Minibinder interface with a Mesorhizobium AbiEii/AbiGii toxin family protein

The starting design is a helical minibinder of 77 residues that faces its target with helices 2 and 3. The target is a nucleotidyl transferase AbiEii/AbiGii toxin family protein from an unclassified Mesorhizobium, and the sequence used may be just one domain of it. Nothing here has been tested at the bench: all structures and all effects on binding are computed.

Target sequence: MKEFKRPEHRIIAETLGLMDREFLAANQCWFGGGTAIVMKLGEYRRSLDVDFLCADADGYRELRTRATERGVRAFFPEAVEAVRDFQIDQYGLRTVLRLKGQLIKFEIIR

Starting binder sequence: HLTEEELSEQIVKKANGLMESLHREGKPASEIMDRALELIEEELAKAMSRLEPPQIDRIYKKAVRAAVRKLNRLQSQ

Here is the predicted structure of the unmutated complex.
Amino acid sequence: MKEFKRPEHRIIAETLGLMDREFLAANQCWFGGGTAIVMKLGEYRRSLDVDFLCADADGYRELRTRATERGVRAFFPEAVEAVRDFQIDQYGLRTVLRLKGQLIKFEIIR
Amino acid sequence: HLTEEELSEQIVKKANGLMESLHREGKPASEIMDRALELIEEELAKAMSRLEPPQIDRIYKKAVRAAVRKLNRLQSQ
């Protein structure tokens, strides 16, 4: 298992490991922001955003419904602290997570 | 050397071509997307020494967004 050299990226990796990835993939939602490539290509810069991309209308509707009903638990079965409620609109859903003292901007963008 | 825009277009074109081929083979959407992401990452790895970090980010975001849109089009056929 690859260990990331930057502490913040280890925390991002842990955050991703706590997610229900099968639920996200089933709804055409993919980890695809700048942090994804930074972690894959040798951590050439610091990145603290976790961005998912969901262009499928039915998939996004399901994600939005689940987030409205369950909040953070829609995506994190083992509860991760969110410092605010999800901001949800037609273009995405957004919050800030806190894990091990690290603030992580979390977005699912349509 | 290709410009940022030219490299982006090349990567998108390659990814779309791979995705069409896998779709014709009957591969599931998750496999098609995983393979497209792998290709995008590989192409960027080849070019990253010639790119600044903001360029890598822009190319990656553009290519992934294009791949997601392509997948959506293929699934609605």

On binder helix 2, M33 rests on target W30, L44 on target I37, and M48 on target L41 and Y44. Binder E41 lies along target I37 and K40 and forms a salt bridge with the lysine. Helix 3 begins near target Y44, which touches binder P53 and I56, the latter also reaching target I37. Binder D57 hydrogen bonds to that tyrosine and pairs with target R45. Binder Y60 lies across target G32, G33, A36 and I37, where a loop runs into a short helix. Farther along, binder V64, V68 and N72 meet target L53, A55 and D56, respectively.

Each design is compared with the parent sequence, meaning the best one up to that point. Substitutions always refer to the binder.

Design 1. D57E and V64K, both in helix 3, are together predicted to destabilize the complex. In the parent sequence, D57 makes polar contacts with target Y44 and R45, and V64 sits against target L53. The variant has no reliable placement, so its contacts are unknown. Glutamate keeps the charge at 57 and adds reach, while lysine puts a charge beside a leucine, but this design alone cannot separate the two.

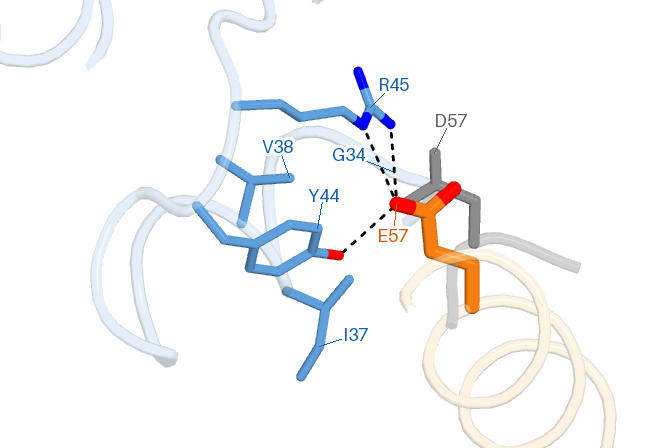
D57E near target Y44 and R45, with the old side chain in gray, the new one in orange and target residues in blue. In every panel, a dashed line is a polar contact in that particular model; a bond that most other predictions lack is treated as absent in the text.

Design 2. L71A leaves the predicted affinity about the same. L71, late in helix 3, only grazes target Q28 and W30, so shortening it presumably gives up little. The position of the alanine variant on the target is uncertain, and the parent sequence stays as it is.

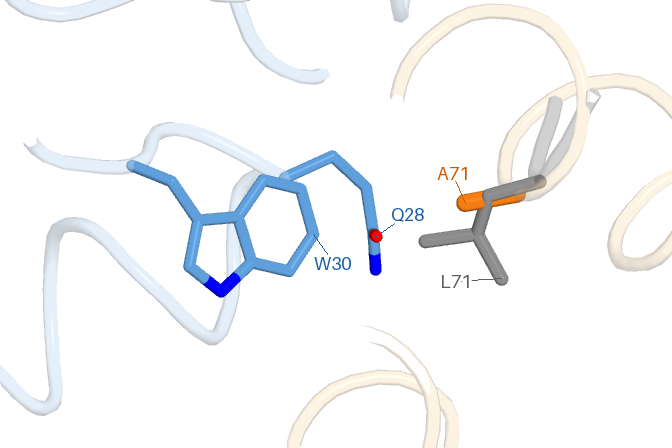
L71A beside target Q28 and W30.

Design 3. With V64I and R65M, the binder ranks lower. In the parent sequence, V64 touches target L53, and its neighbor R65 lies at the fringe of target L53, I109 and R110. Isoleucine adds bulk, and methionine removes a charge along with the ability to donate side-chain hydrogen bonds. Either could matter, and no dependable model of the complex is available to tell them apart.

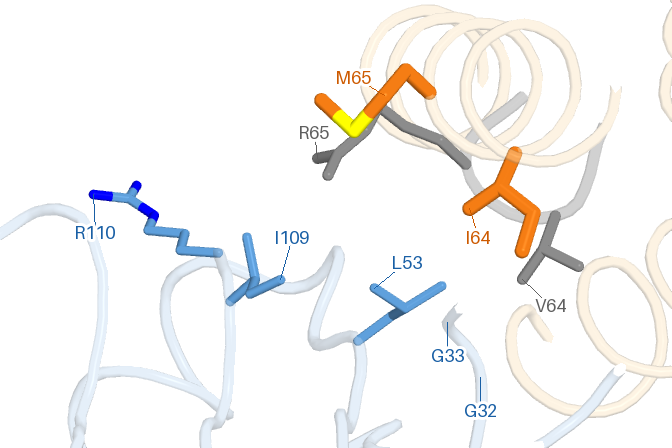
V64I and R65M with target L53, I109 and R110.

Design 4. E41F, in helix 2, is predicted to be tolerated, with no real gain, and is not kept. The glutamate touches target I37 and forms a salt bridge with target K40. Phenylalanine cannot make that bridge, but it lies against both residues and also reaches target L41. The added nonpolar contact may offset the lost charge pair, or the pair may contribute little in the first place.

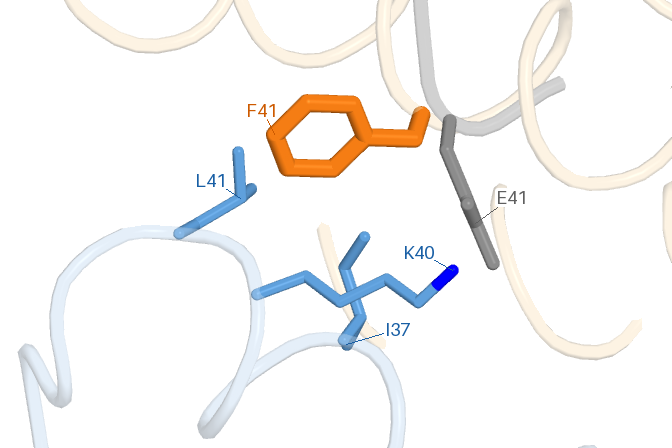
E41F next to target I37, K40 and L41.

Design 5. D57Y is predicted to be damaging. The aspartate hydrogen bonds to target Y44 and pairs with target R45, whereas tyrosine is neutral and much larger. The variant cannot be placed with confidence, but losing the acid opposite the arginine is a plausible cause.

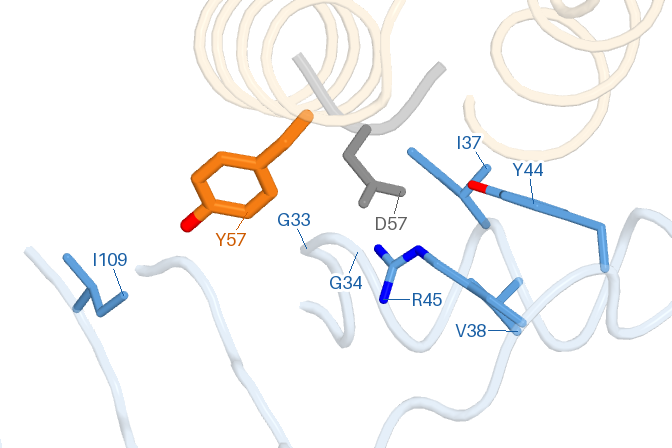
D57Y among target G34, I37, V38, Y44 and R45.

Design 6. Predicted affinity is lower for D57R. The substitution replaces the acidic partner of target Y44 and R45 with a positive side chain, which would be expected to repel R45. This is an inference from the parent structure, since the variant's binding mode is unresolved. Together with design 5, it suggests that this spot prefers a negative charge.

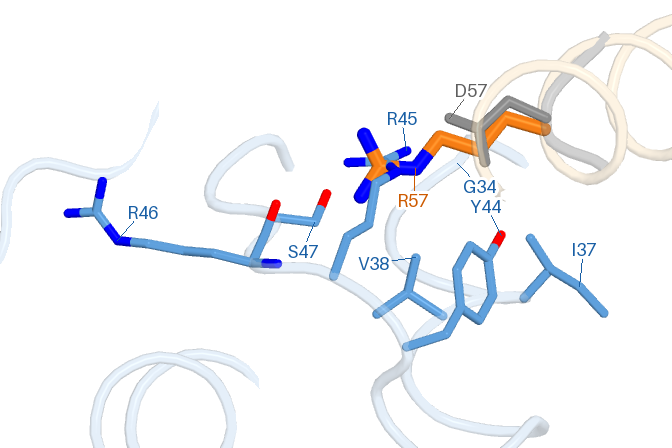
D57R laid onto the parent's pose, near target Y44, R45 and R46.

Design 7. P53W ranks lower than the parent sequence. P53 sits at the start of helix 3, against the ring of target Y44. Proline is compact and suits the first turn of a helix, so tryptophan may crowd the tyrosine or loosen that turn. The model gives no trustworthy arrangement in which to check either idea.

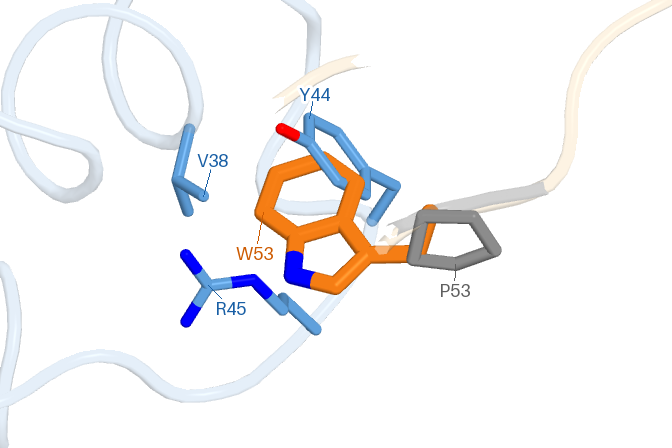
P53W overlaid on the parent's pose, with target V38, Y44 and R45.

Design 8. The pair M48I and N72Q is predicted to destabilize the complex. These positions lie far apart on the interface: M48 of helix 2 touches target L41 and Y44, and N72 of helix 3 touches target D56. Isoleucine is branched and less adaptable than methionine, while glutamine moves the amide farther out. The new contacts are uncertain, and the loss cannot be assigned to either substitution.

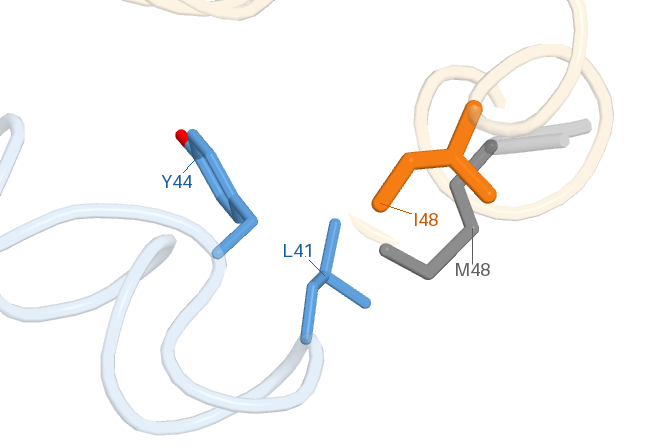
M48I beside target L41 and Y44.

Design 9. Combining A29L and R65Y gives a lower predicted affinity. Both are peripheral in the parent sequence, with A29 of helix 2 just brushing target Q28, and R65 only loosely near target L53, I109 and R110. Such faint contacts do not explain the result, and the variant has no well-defined position. As in design 3, R65 is lost along with a second change, so its own role remains open.

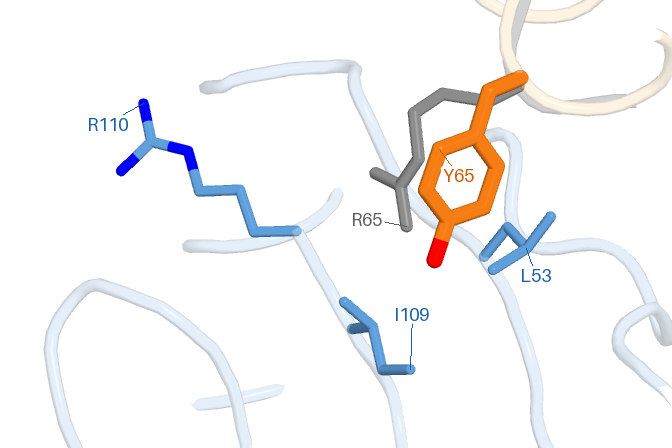
R65Y near target L53, I109 and R110.

Design 10. D57E by itself is predicted to be advantageous and becomes the parent sequence. E57 keeps the hydrogen bond to target Y44 and the salt bridge to target R45, and it now also lies against the tyrosine. The extra methylene may let the acid reach its partners while adding nonpolar contact. Elsewhere, binder K61 gains contact with target G33, binder E41 leaves target I37, and binder M48 and I56 leave target Y44. Because design 1 also contains D57E, its lower rank now points to V64K, perhaps because a charge is ill suited to target L53.

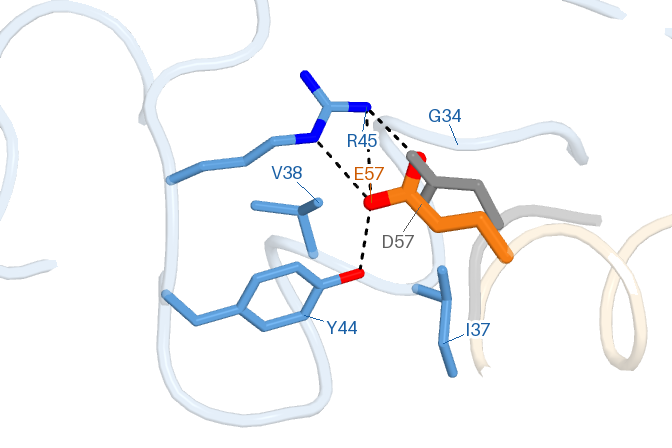
D57E with target I37, V38, Y44 and R45.

Design 11. E41D with Y60T is predicted to be severely damaging. In the parent sequence, E41 touches target K40 and the ring of Y60 covers target G32, G33, A36 and I37. Glycines leave the backbone exposed for a flat ring to lie on, and threonine is too short to cover the same area. Since position 41 accepts phenylalanine, Y60T is the likelier cause, although it is not isolated and the variant's placement is unreliable.

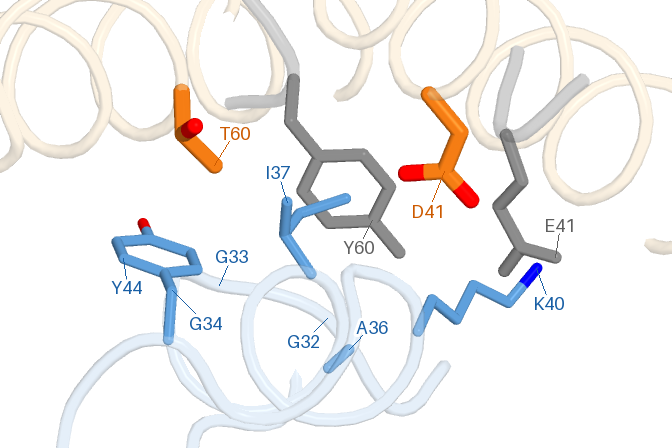
Y60T and E41D with target G32, G33, A36, I37 and K40.

Design 12. E41K ranks about level with the parent sequence and is not carried forward. Despite the charge reversal, K41 keeps the contact with target K40 and adds one with target I37. Binder E38 forms a salt bridge to that target lysine, which may compensate. Binder I56 gains target L41, while binder Y60 and K61 lose target G33. With glutamate, phenylalanine and lysine ranking alike, position 41 seems to need no particular charge.

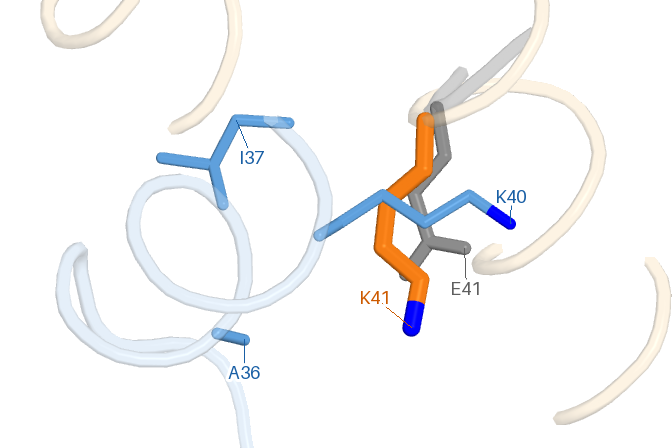
K41 from the E41K substitution, beside target A36, I37 and K40.

Design 13. P54D lowers the predicted affinity. Neither the proline nor the aspartate has a lasting contact with the target. The changes nearby are gains, with binder I56 touching target I37 and binder E57 touching target G34, so the contacts do not account for the result. The proline may help shape the start of helix 3.

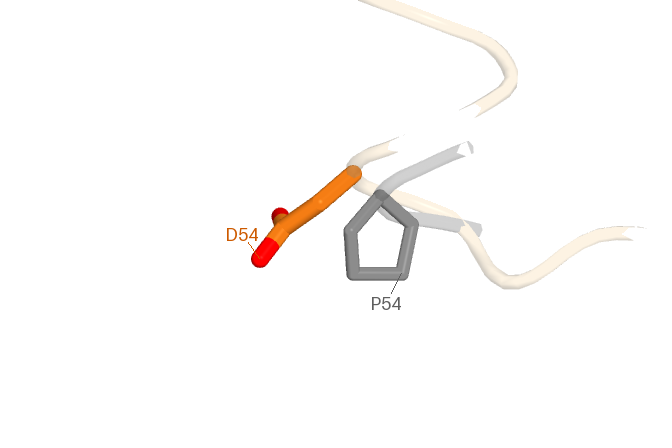
P54D, with no target residue close enough to be drawn.

Design 14. N72S and Q75R, at the far end of helix 3, are together predicted to stabilize the complex, and both enter the parent sequence. N72 has only a marginal contact with target A55 and D56 at this stage, whereas S72 hydrogen bonds to D56. A short hydroxyl side chain is a natural donor for a nearby carboxylate. Q75 has no persistent partner, but R75 reaches target Q28. Binder K61 loses its contact with target G33. Both substitutions add an interaction, so neither can take the credit alone.

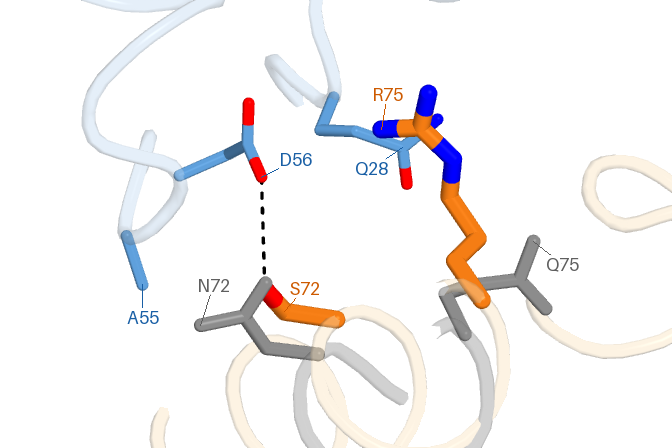
N72S and Q75R with target Q28, A55 and D56.

Design 15. V68A ranks far higher and is adopted into the parent sequence. V68, in helix 3, touches target W30, L53 and A55, and the alanine retains only L53. Binder R65 now rests against target L53 too, while binder R75 loses target Q28. Lost contacts would not explain a gain by themselves. One interpretation is that the branched valine holds the helix slightly off the surface and that alanine, which also favors helical structure, lets it settle.

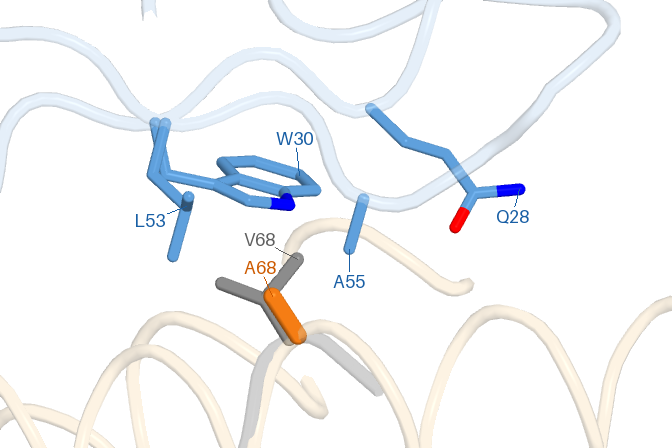
V68A facing target W30, L53 and A55.

Design 16. S30E makes no appreciable difference to the predicted affinity, so serine stays. S30 of helix 2 only skims target W30, while the longer glutamate lies against target A25 and W30. It gains no salt bridge, and extra contact at this edge of the site appears to be worth little.

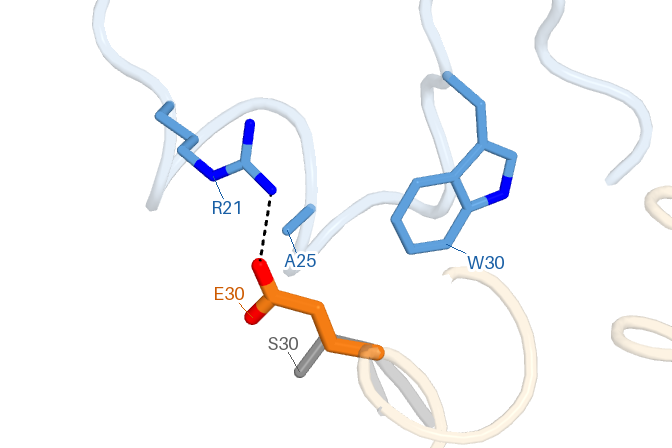
S30E near target R21, A25 and W30.

Design 17. L44R together with Y60W is predicted to destabilize the complex strongly. R44 keeps the leucine's contact with target I37 but brings a positive charge close to target K40. W60 still touches target G32 and I37, yet loses the tyrosine's contacts with G33 and A36. The binder appears to shift: its P53 and I56 meet target L41, its P54 meets target Y44, and its S72 parts from target D56, breaking the hydrogen bond. Charge repulsion and a poorly fitting ring could both contribute.

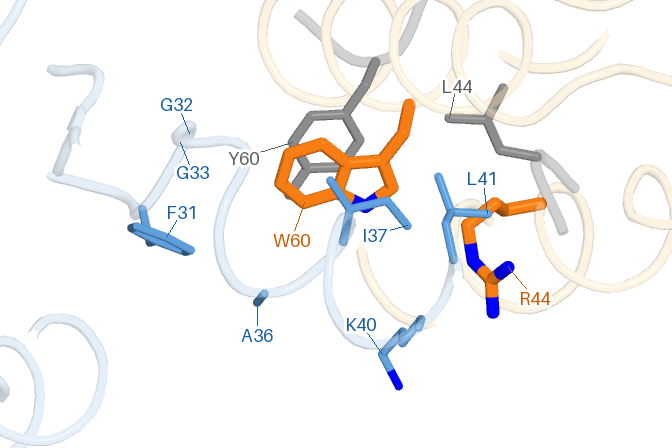
Y60W and L44R with target G32, G33, A36, I37 and K40.

Design 18. For L44Y with Y60H, predicted affinity is much lower. Binder Y44 touches target I37, as the leucine does. H60 also keeps target I37 but no longer covers target G32, G33 or A36. The lost contacts point to position 60, where a smaller, more polar ring may be a poor match for the glycine surface, though an effect of L44Y cannot be excluded.

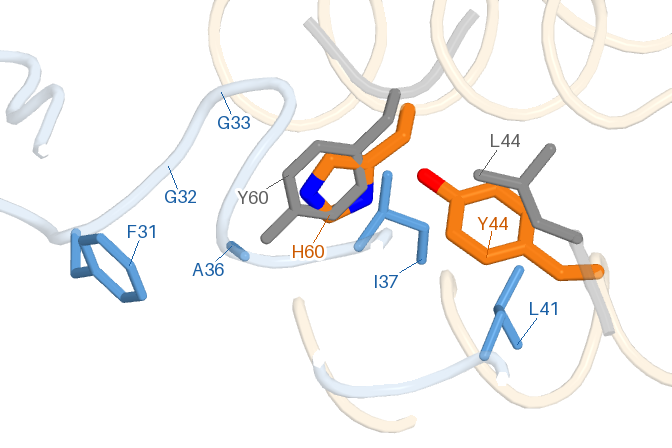
Y60H and L44Y with target G32, G33, A36 and I37.

The best design overall is design 15, which carries D57E, V68A, N72S and Q75R. It ranks far higher than the starting design, and its interface is predicted with confidence.

Final binder sequence: HLTEEELSEQIVKKANGLMESLHREGKPASEIMDRALELIEEELAKAMSRLEPPQIERIYKKAVRAAARKLSRLRSQ

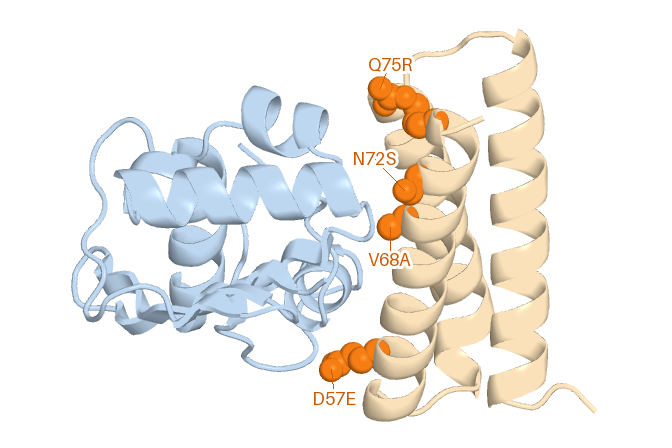
The whole final complex, with the target in pale blue, the binder in pale orange and the side chains that differ from the start as orange spheres.

The predictions favor a binder whose helix 3 carries most of the interface. Position 57 does best with an acid facing target Y44 and R45, with glutamate preferred to aspartate, and tyrosine or arginine disfavored. Tyrosine at 60 spans target G32, G33, A36 and I37. Every design replacing it ranks far lower, although each has a second substitution. Position 68 favors small alanine over valine against target L53. Serine at 72 supplies a hydrogen bond to target D56, but its benefit is seen only alongside R75, which has no steady contact in the final model. In that model, binder R65 lies on target L53 and hydrogen bonds to the backbone of target R110, a reason to retain it.

Around these positions, nonpolar side chains complete the modelled interface: binder M33 and L71 on target W30, binder L44 on target I37, binder M48 on target L41, and binder P53 on target Y44. The predictions argue for keeping the prolines at 53 and 54, against lysine at 64, and more tentatively against arginine at 44, close to target K40. Binder positions 30, 41 and 71 tolerate the single substitutions tried there but show no predicted gain from them.